# Fitting a minibinder to an Aspergillus lipocalin-like protein

The surface this binder covers runs from a largely hydrophobic helical stretch, across neighboring loops, to strands that mix nonpolar, polar and charged side chains. It belongs to a lipocalin-like domain-containing protein from Aspergillus, and the sequence shown may be just one domain. The binder has 71 residues in three helices. All structures and binding effects here come from computation, not from the bench.

Target: MEIPADITLKTLKGSWTLDKSISDDMDPILKLQGVGWLTRKGIGAATLTLTFDSTVSDTQTTTITMRQTLTGGIGGSTEERIMDWAERERANHIYGNVMSRSQLVKGVKSDGAVRPDLELQSTSDNESIKQEIKNFLQAGQPYLAPGHEGEAEIPDLYIHDFGRNENGGWTAEQVWSIEVIDSQRYLTRRIAAVREDGYELARLVYKFAGL

Starting binder: MEKKRKELREFLKEIKKIAEEDGKEVTAEDILEAVRLIVFYISYVLFGWNPEDFELSEEDEKLLRELLKEL

Co-folded model of the target and the binder:
Amino acid sequence: MEIPADITLKTLKGSWTLDKSISDDMDPILKLQGVGWLTRKGIGAATLTLTFDSTVSDTQTTTITMRQTLTGGIGGSTEERIMDWAERERANHIYGNVMSRSQLVKGVKSDGAVRPDLELQSTSDNESIKQEIKNFLQAGQPYLAPGHEGEAEIPDLYIHDFGRNENGGWTAEQVWSIEVIDSQRYLTRRIAAVREDGYELARLVYKFAGL
Amino acid sequence: MEKKRKELREFLKEIKKIAEEDGKEVTAEDILEAVRLIVFYISYVLFGWNPEDFELSEEDEKLLRELLKEL
């Protein structure tokens, strides 16, 4: 199903289903984050659907809400993410303390591609790993938003998200984008999960399923 | 509604089959706990978002328990 032309990362709406045939395997990231074996296999077998809505406040701050469900519409916890880069902590009985922050970031045109203009939050004592993570999260795309053909920068083109789990000792850094794959537009998440003893990268690709 | 119920039944069958191929007998409660964790993990771990109040609804839990009895 084709994406309505007016959907952007700032105006996210509708339902999107994970397309496992063109997505990277989630299992390594889940394993790094301490997810048990049966749960990982279940996630691999599930139909995963994200449902979004978005609002903009009087102060021009975007809030994106997401509801995620699995096969048969089970689940459906709803989360809000305010795009103001403010740290917010939440404790829960599974992970303990988690800090997160999110922002919309601009795209910068360079070398025939558009890339997110962000400062890498993930850390590593290995410069080669840091560069690999940076290249992955800031992967260039030929996609250009309509009406920005002559501009060097495109505002609010990506979501940059960073989370840290103190108890688990890992971070997860993500860039959300609209990417063109085989001449079709998809919602993508590029995820870098980092831990003291390793890292994992995955691109997840979501197909639009309707409003 | 019947389509979603069928999809969920097939999903639960697959989880049970995977677990039993590891040579372990799994209970309905084991599978239900795995589903609870799946819903939590797909919202949080992959996304970096932090759900405030994660629990399966009583309706979802009842449906899952009904379907697990059929397996």

Each mutant is built on the incumbent, the best design so far, and compared with it.

## K4T, F11G and I38F

There is reason to expect that K4T, F11G and I38F together make binding much weaker. Binder K4 originally grazes target G72, F11 rests against target A45, A46, L70 and T71, and I38 meets target T39, G42, I43 and L70. The mutant cannot be placed reliably, so its contacts are unknown. Plausibly, glycine removes a hydrophobic anchor and loosens helix 1, while phenylalanine crowds helix 2.

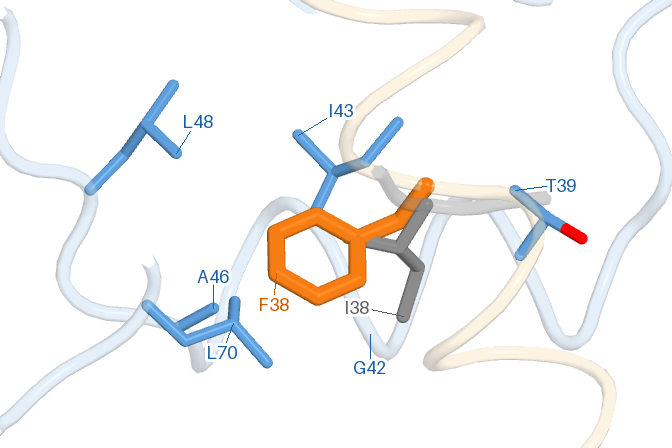
I38F near target T39, G42, I43 and L70, with the old side chain gray, the new one orange and target residues blue. The close-ups each come from a single predicted structure, whose polar contacts are dashed; the text counts only contacts that most of the models share.

## Y41L, L46I and G48Y

The Y41L, L46I and G48Y mutant is dropped, as it is predicted to bind worse. In helix 2, L41 keeps tyrosine's partners, but I46 leaves target M26, L30 and I191 for W176 and R189. In the following loop, Y48 trades a backbone hydrogen bond to target R81 for contact with W170, A172 and Q174. Binder I42 also loses its backbone bond to target Q68, suggesting a poorer seat for the helix.

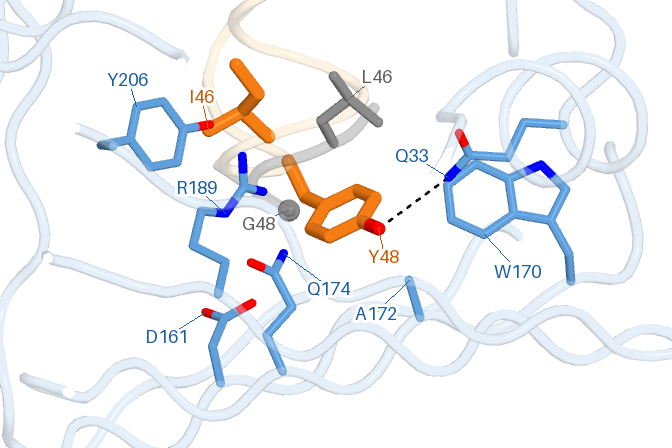
L46I and G48Y with target W170, A172, Q174 and R189.

## V39Y, V45M and P51K

Judged against the incumbent, V39Y, V45M and P51K reduce predicted binding. Binder Y39 still meets target L70 and G75, and K51 still meets target E79. The longer M45 reaches target M26 and I29 but gives up Y95 and a backbone bond to Q33. Binder I42 again loses its bond to target Q68, and the new contacts apparently do not compensate.

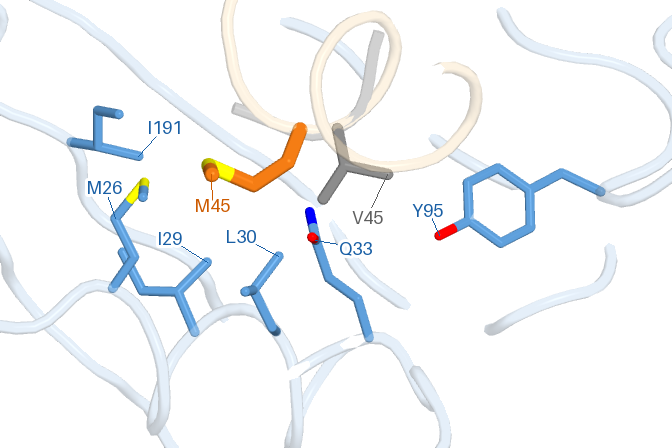
V45M among target M26, I29, L30, Q33 and Y95.

## G48R and E52D

We can expect G48R and E52D to leave binding about the same. Binder R48 lies against target G163 and A172 in place of glycine's backbone bond to R81, while the shorter D52 loses target R90. These loop changes may offset each other, or may each matter little.

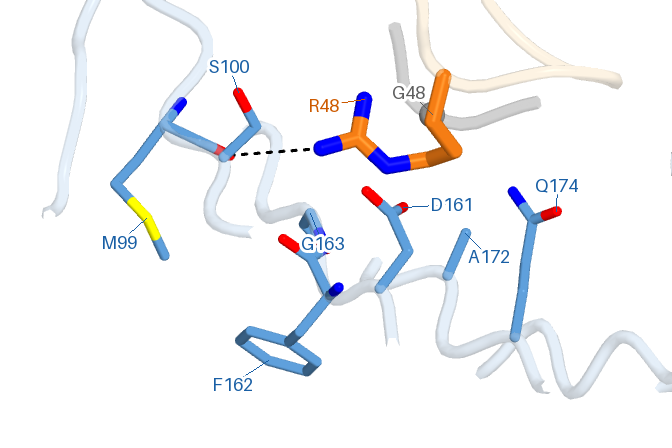
G48R beside target G163 and A172.

## F47I, D53N and L63Y

The F47I, D53N and L63Y mutant brings no predicted gain or loss. Binder F47 contacts target M66, W176 and R189, whereas I47 only brushes E79, D161 and Q174. Binder N53 gains a backbone bond to target S77, and Y63 in helix 3 loses a faint contact with target I74. Despite its well-packed appearance, the ring at 47 seems dispensable.

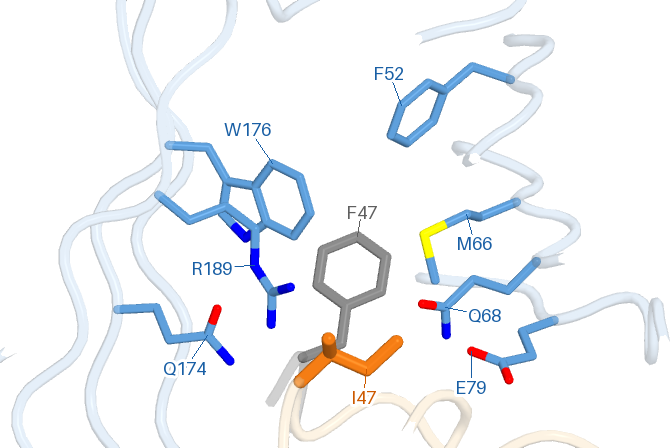
F47I near target M66, Q174, W176 and R189.

## N50K and E52Q

The computed effect of N50K and E52Q is neutral. Binder K50 stays against target R90 but lacks asparagine's hydrogen bond to N92, and Q52 loses touch with R90. This part of the binder loop probably contributes little, perhaps because water competes for its polar contacts.

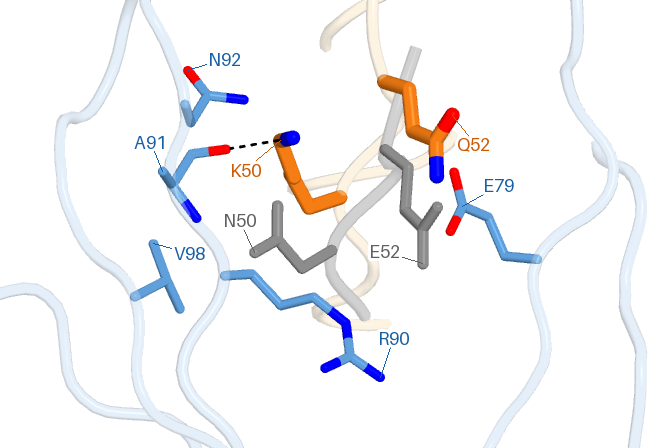
N50K and E52Q near target R90 and N92.

## I38A, G48W and F54Y

There are grounds to expect stronger binding from I38A, G48W and F54Y, and this mutant becomes the incumbent. Of isoleucine's target partners, A38 keeps only I43. Binder W48 exchanges the backbone bond to target R81 for contact with S100, G163 and A172, and loop residue Y54 now skims target S77. Alanine may let helix 2 settle while tryptophan covers strand surface, but the contributions cannot be separated.

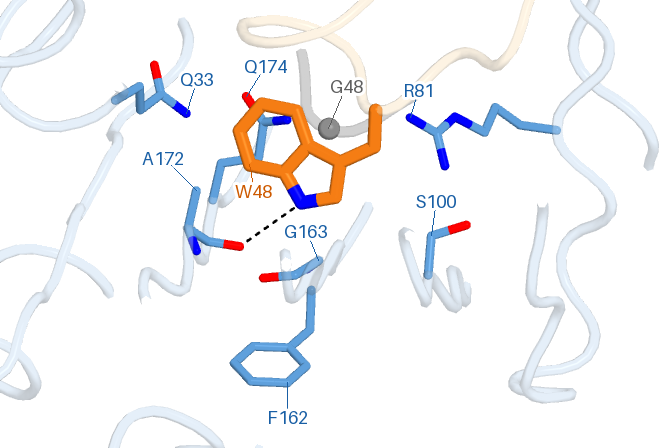
G48W beside target R81, S100, G163 and A172.

## A38L, W49R and N50W

The A38L, W49R and N50W mutant is set aside, with weaker predicted binding. Binder L38 adds target T39 and G42, and W50 finds target R90, A91 and N92. Binder R49 keeps tryptophan's contact with target E79, forms a salt bridge with D161 and hydrogen bonds to S100 and S102, but approaches the positive R81. Repulsion there, or bulk at 38, may outweigh these additions.

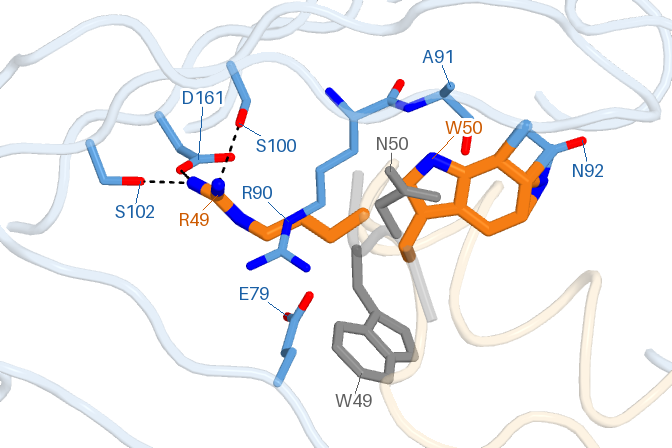
W49R and N50W near target E79, R90, N92, S100 and D161.

## A38Y and W49N

Against the incumbent, A38Y and W49N cause a large fall in predicted binding. Binder Y38 reaches target L70 as well as I43, and N49 replaces ring contact with target E79 by a backbone bond. Binder I42 loses target Q68 altogether. As with I38F, an aromatic ring at 38 may prop helix 2 out of position, though losing tryptophan could also contribute.

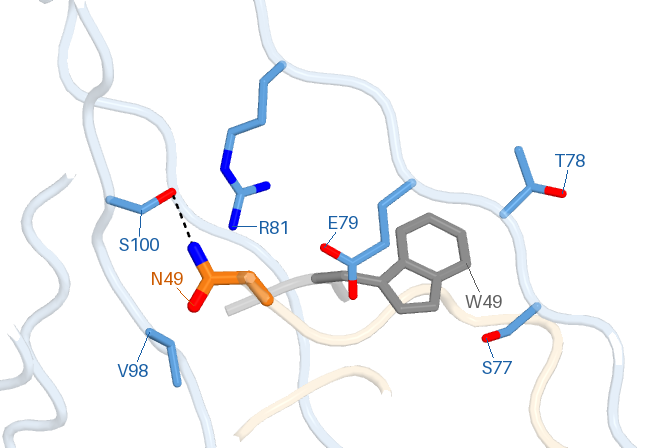
W49N beside target E79 and R81.

## F11Y and K24R

F11Y and K24R can be expected to strengthen binding, and both enter the incumbent. In helix 1, Y11 keeps phenylalanine's contacts with target G42, A45, A46 and T71 and adds a hydrogen bond to the G42 backbone. Loop residue R24 lies against target W37, as lysine does. Binder W48 also gains a hydrogen bond to target D161. The tyrosine hydroxyl is an appealing explanation, although it is never tested alone.

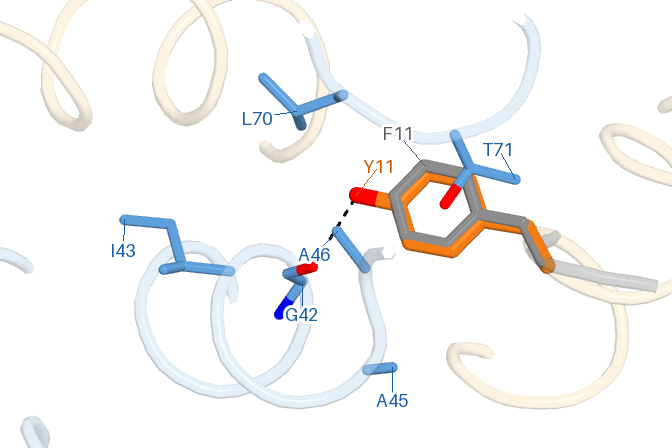
F11Y among target G42, A45, A46 and T71.

## Y44M, F47L and S57A

The Y44M, F47L and S57A mutant is modelled as neither gain nor loss. Binder M44 keeps target Y95, and position 57 has no lasting contact either way. Binder L47 retains the backbone bond that F47 now makes to target R81 and adds G163, W170 and A172. Losing the bond between binder W48 and target D161 may offset that.

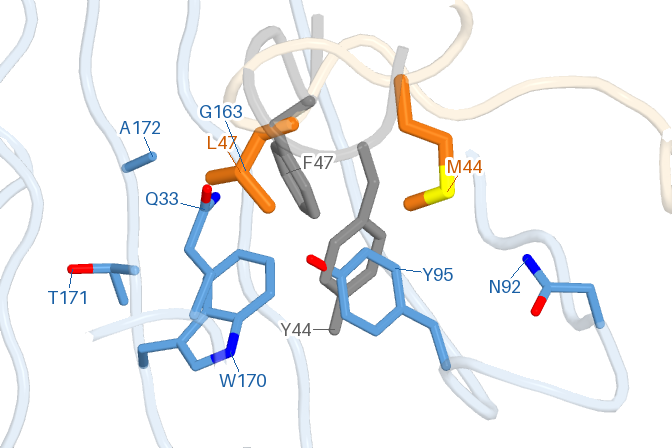
F47L and Y44M with target Y95, G163, W170 and A172.

## Y44M and N50D

The effect of Y44M and N50D on predicted binding is negligible. Methionine again stands in for tyrosine against target Y95, suggesting that this end of helix 2 needs no ring. Binder N50 grazes target E79 and R90, and D50 only R90, probably too loosely for its charge to help.

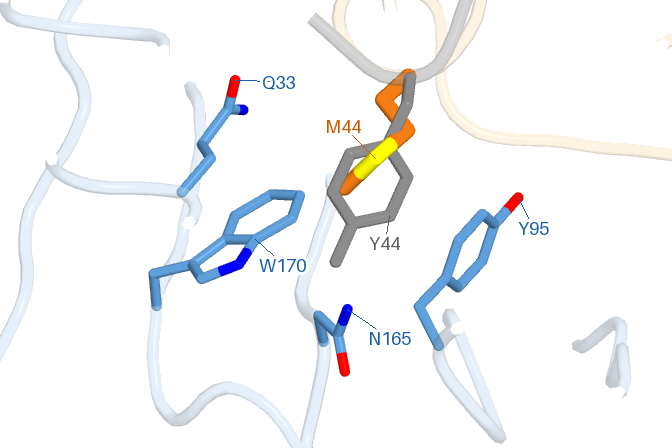
Y44M beside target Y95.

## Y41T, L46S and F47L

There is reason to expect similar binding with Y41T, L46S and F47L. Binder T41 keeps target V35, adds I43 and hydrogen bonds to Y95. The backbone at 46 keeps target Q174 but swaps R189 for R81, while that at 47 moves from R81 to S100. Binder A38 and I42 lose target I43, so contacts seem merely redistributed.

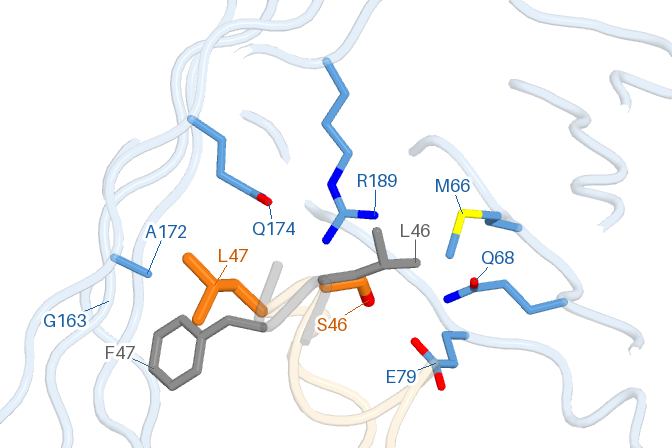
F47L and L46S near target A172, Q174 and R189.

## L46S and F47L

The mutant with only L46S and F47L is predicted to match the incumbent. Binder S46 keeps the backbone bond to target Q174 but not R189. Binder L47 again adds target G163, W170 and A172, while I42 loses target I43 and L70, another apparently even trade.

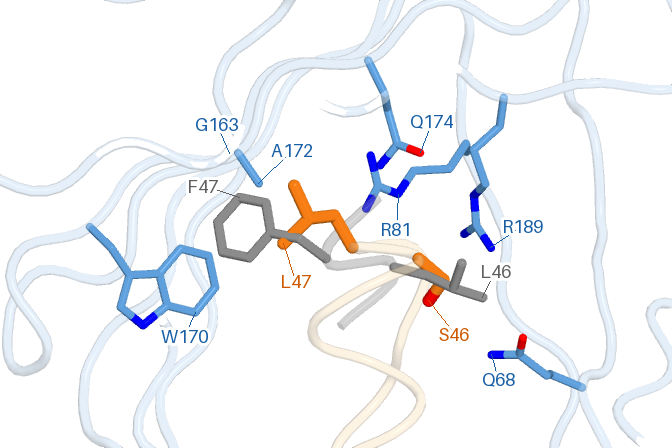
F47L and L46S with target R81, W170, Q174 and R189.

## L37M and L46S

Compared with the incumbent, L37M and L46S have a neutral computed effect. In helix 2, M37 touches target T39 just as leucine does. Binder S46 keeps its backbone bond to target Q174 and now bonds to R189 through its side chain. The incumbent's L46 engages the target through its backbone, which may explain why serine suffices.

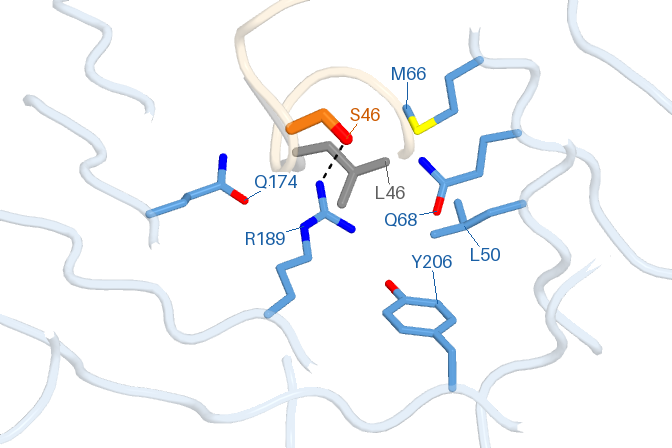
L46S near target Q174 and R189.

## The best design

The best design carries F11Y, K24R, I38A, G48W and F54Y. It has a confidently modelled interface and is predicted to bind much better than the start.

Final binder: MEKKRKELREYLKEIKKIAEEDGREVTAEDILEAVRLAVFYISYVLFWWNPEDYELSEEDEKLLRELLKEL

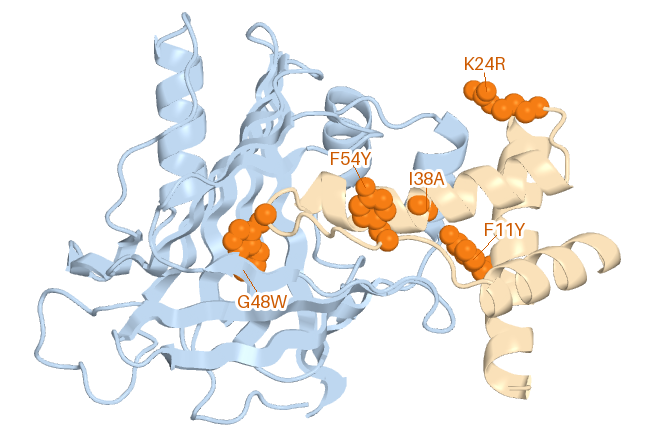
The final complex, with the target pale blue, the binder pale orange and side chains that differ from the start as orange spheres.

## What this target wants

Along the target's helical stretch, the predictions favor a tyrosine at binder 11, with its ring against target A45, A46 and T71 and its hydroxyl at the G42 backbone. Nonpolar binder I15 and I18 cover target L38 and W37, with binder R24 also against W37. Small alanine is favored at binder 38, facing target I43. Nearby, binder I42 hydrogen bonds through its backbone to target Q68, and every mutant that loses this bond fares worse.

On the strands, the predictions favor tryptophans at binder 48 and 49, covering target M66, E79, R81 and M83, with W48 bonding to D161. Binder 46 and 47 supply backbone bonds to target Q174, R189 and R81 and accept some smaller side chains, while 44, 50 and 52 also tolerate change.

The choices to avoid are aromatic bulk at binder 38, glycine at 11 and polar replacements for W49. Each appears only alongside other replacements, so these cautions remain inferences.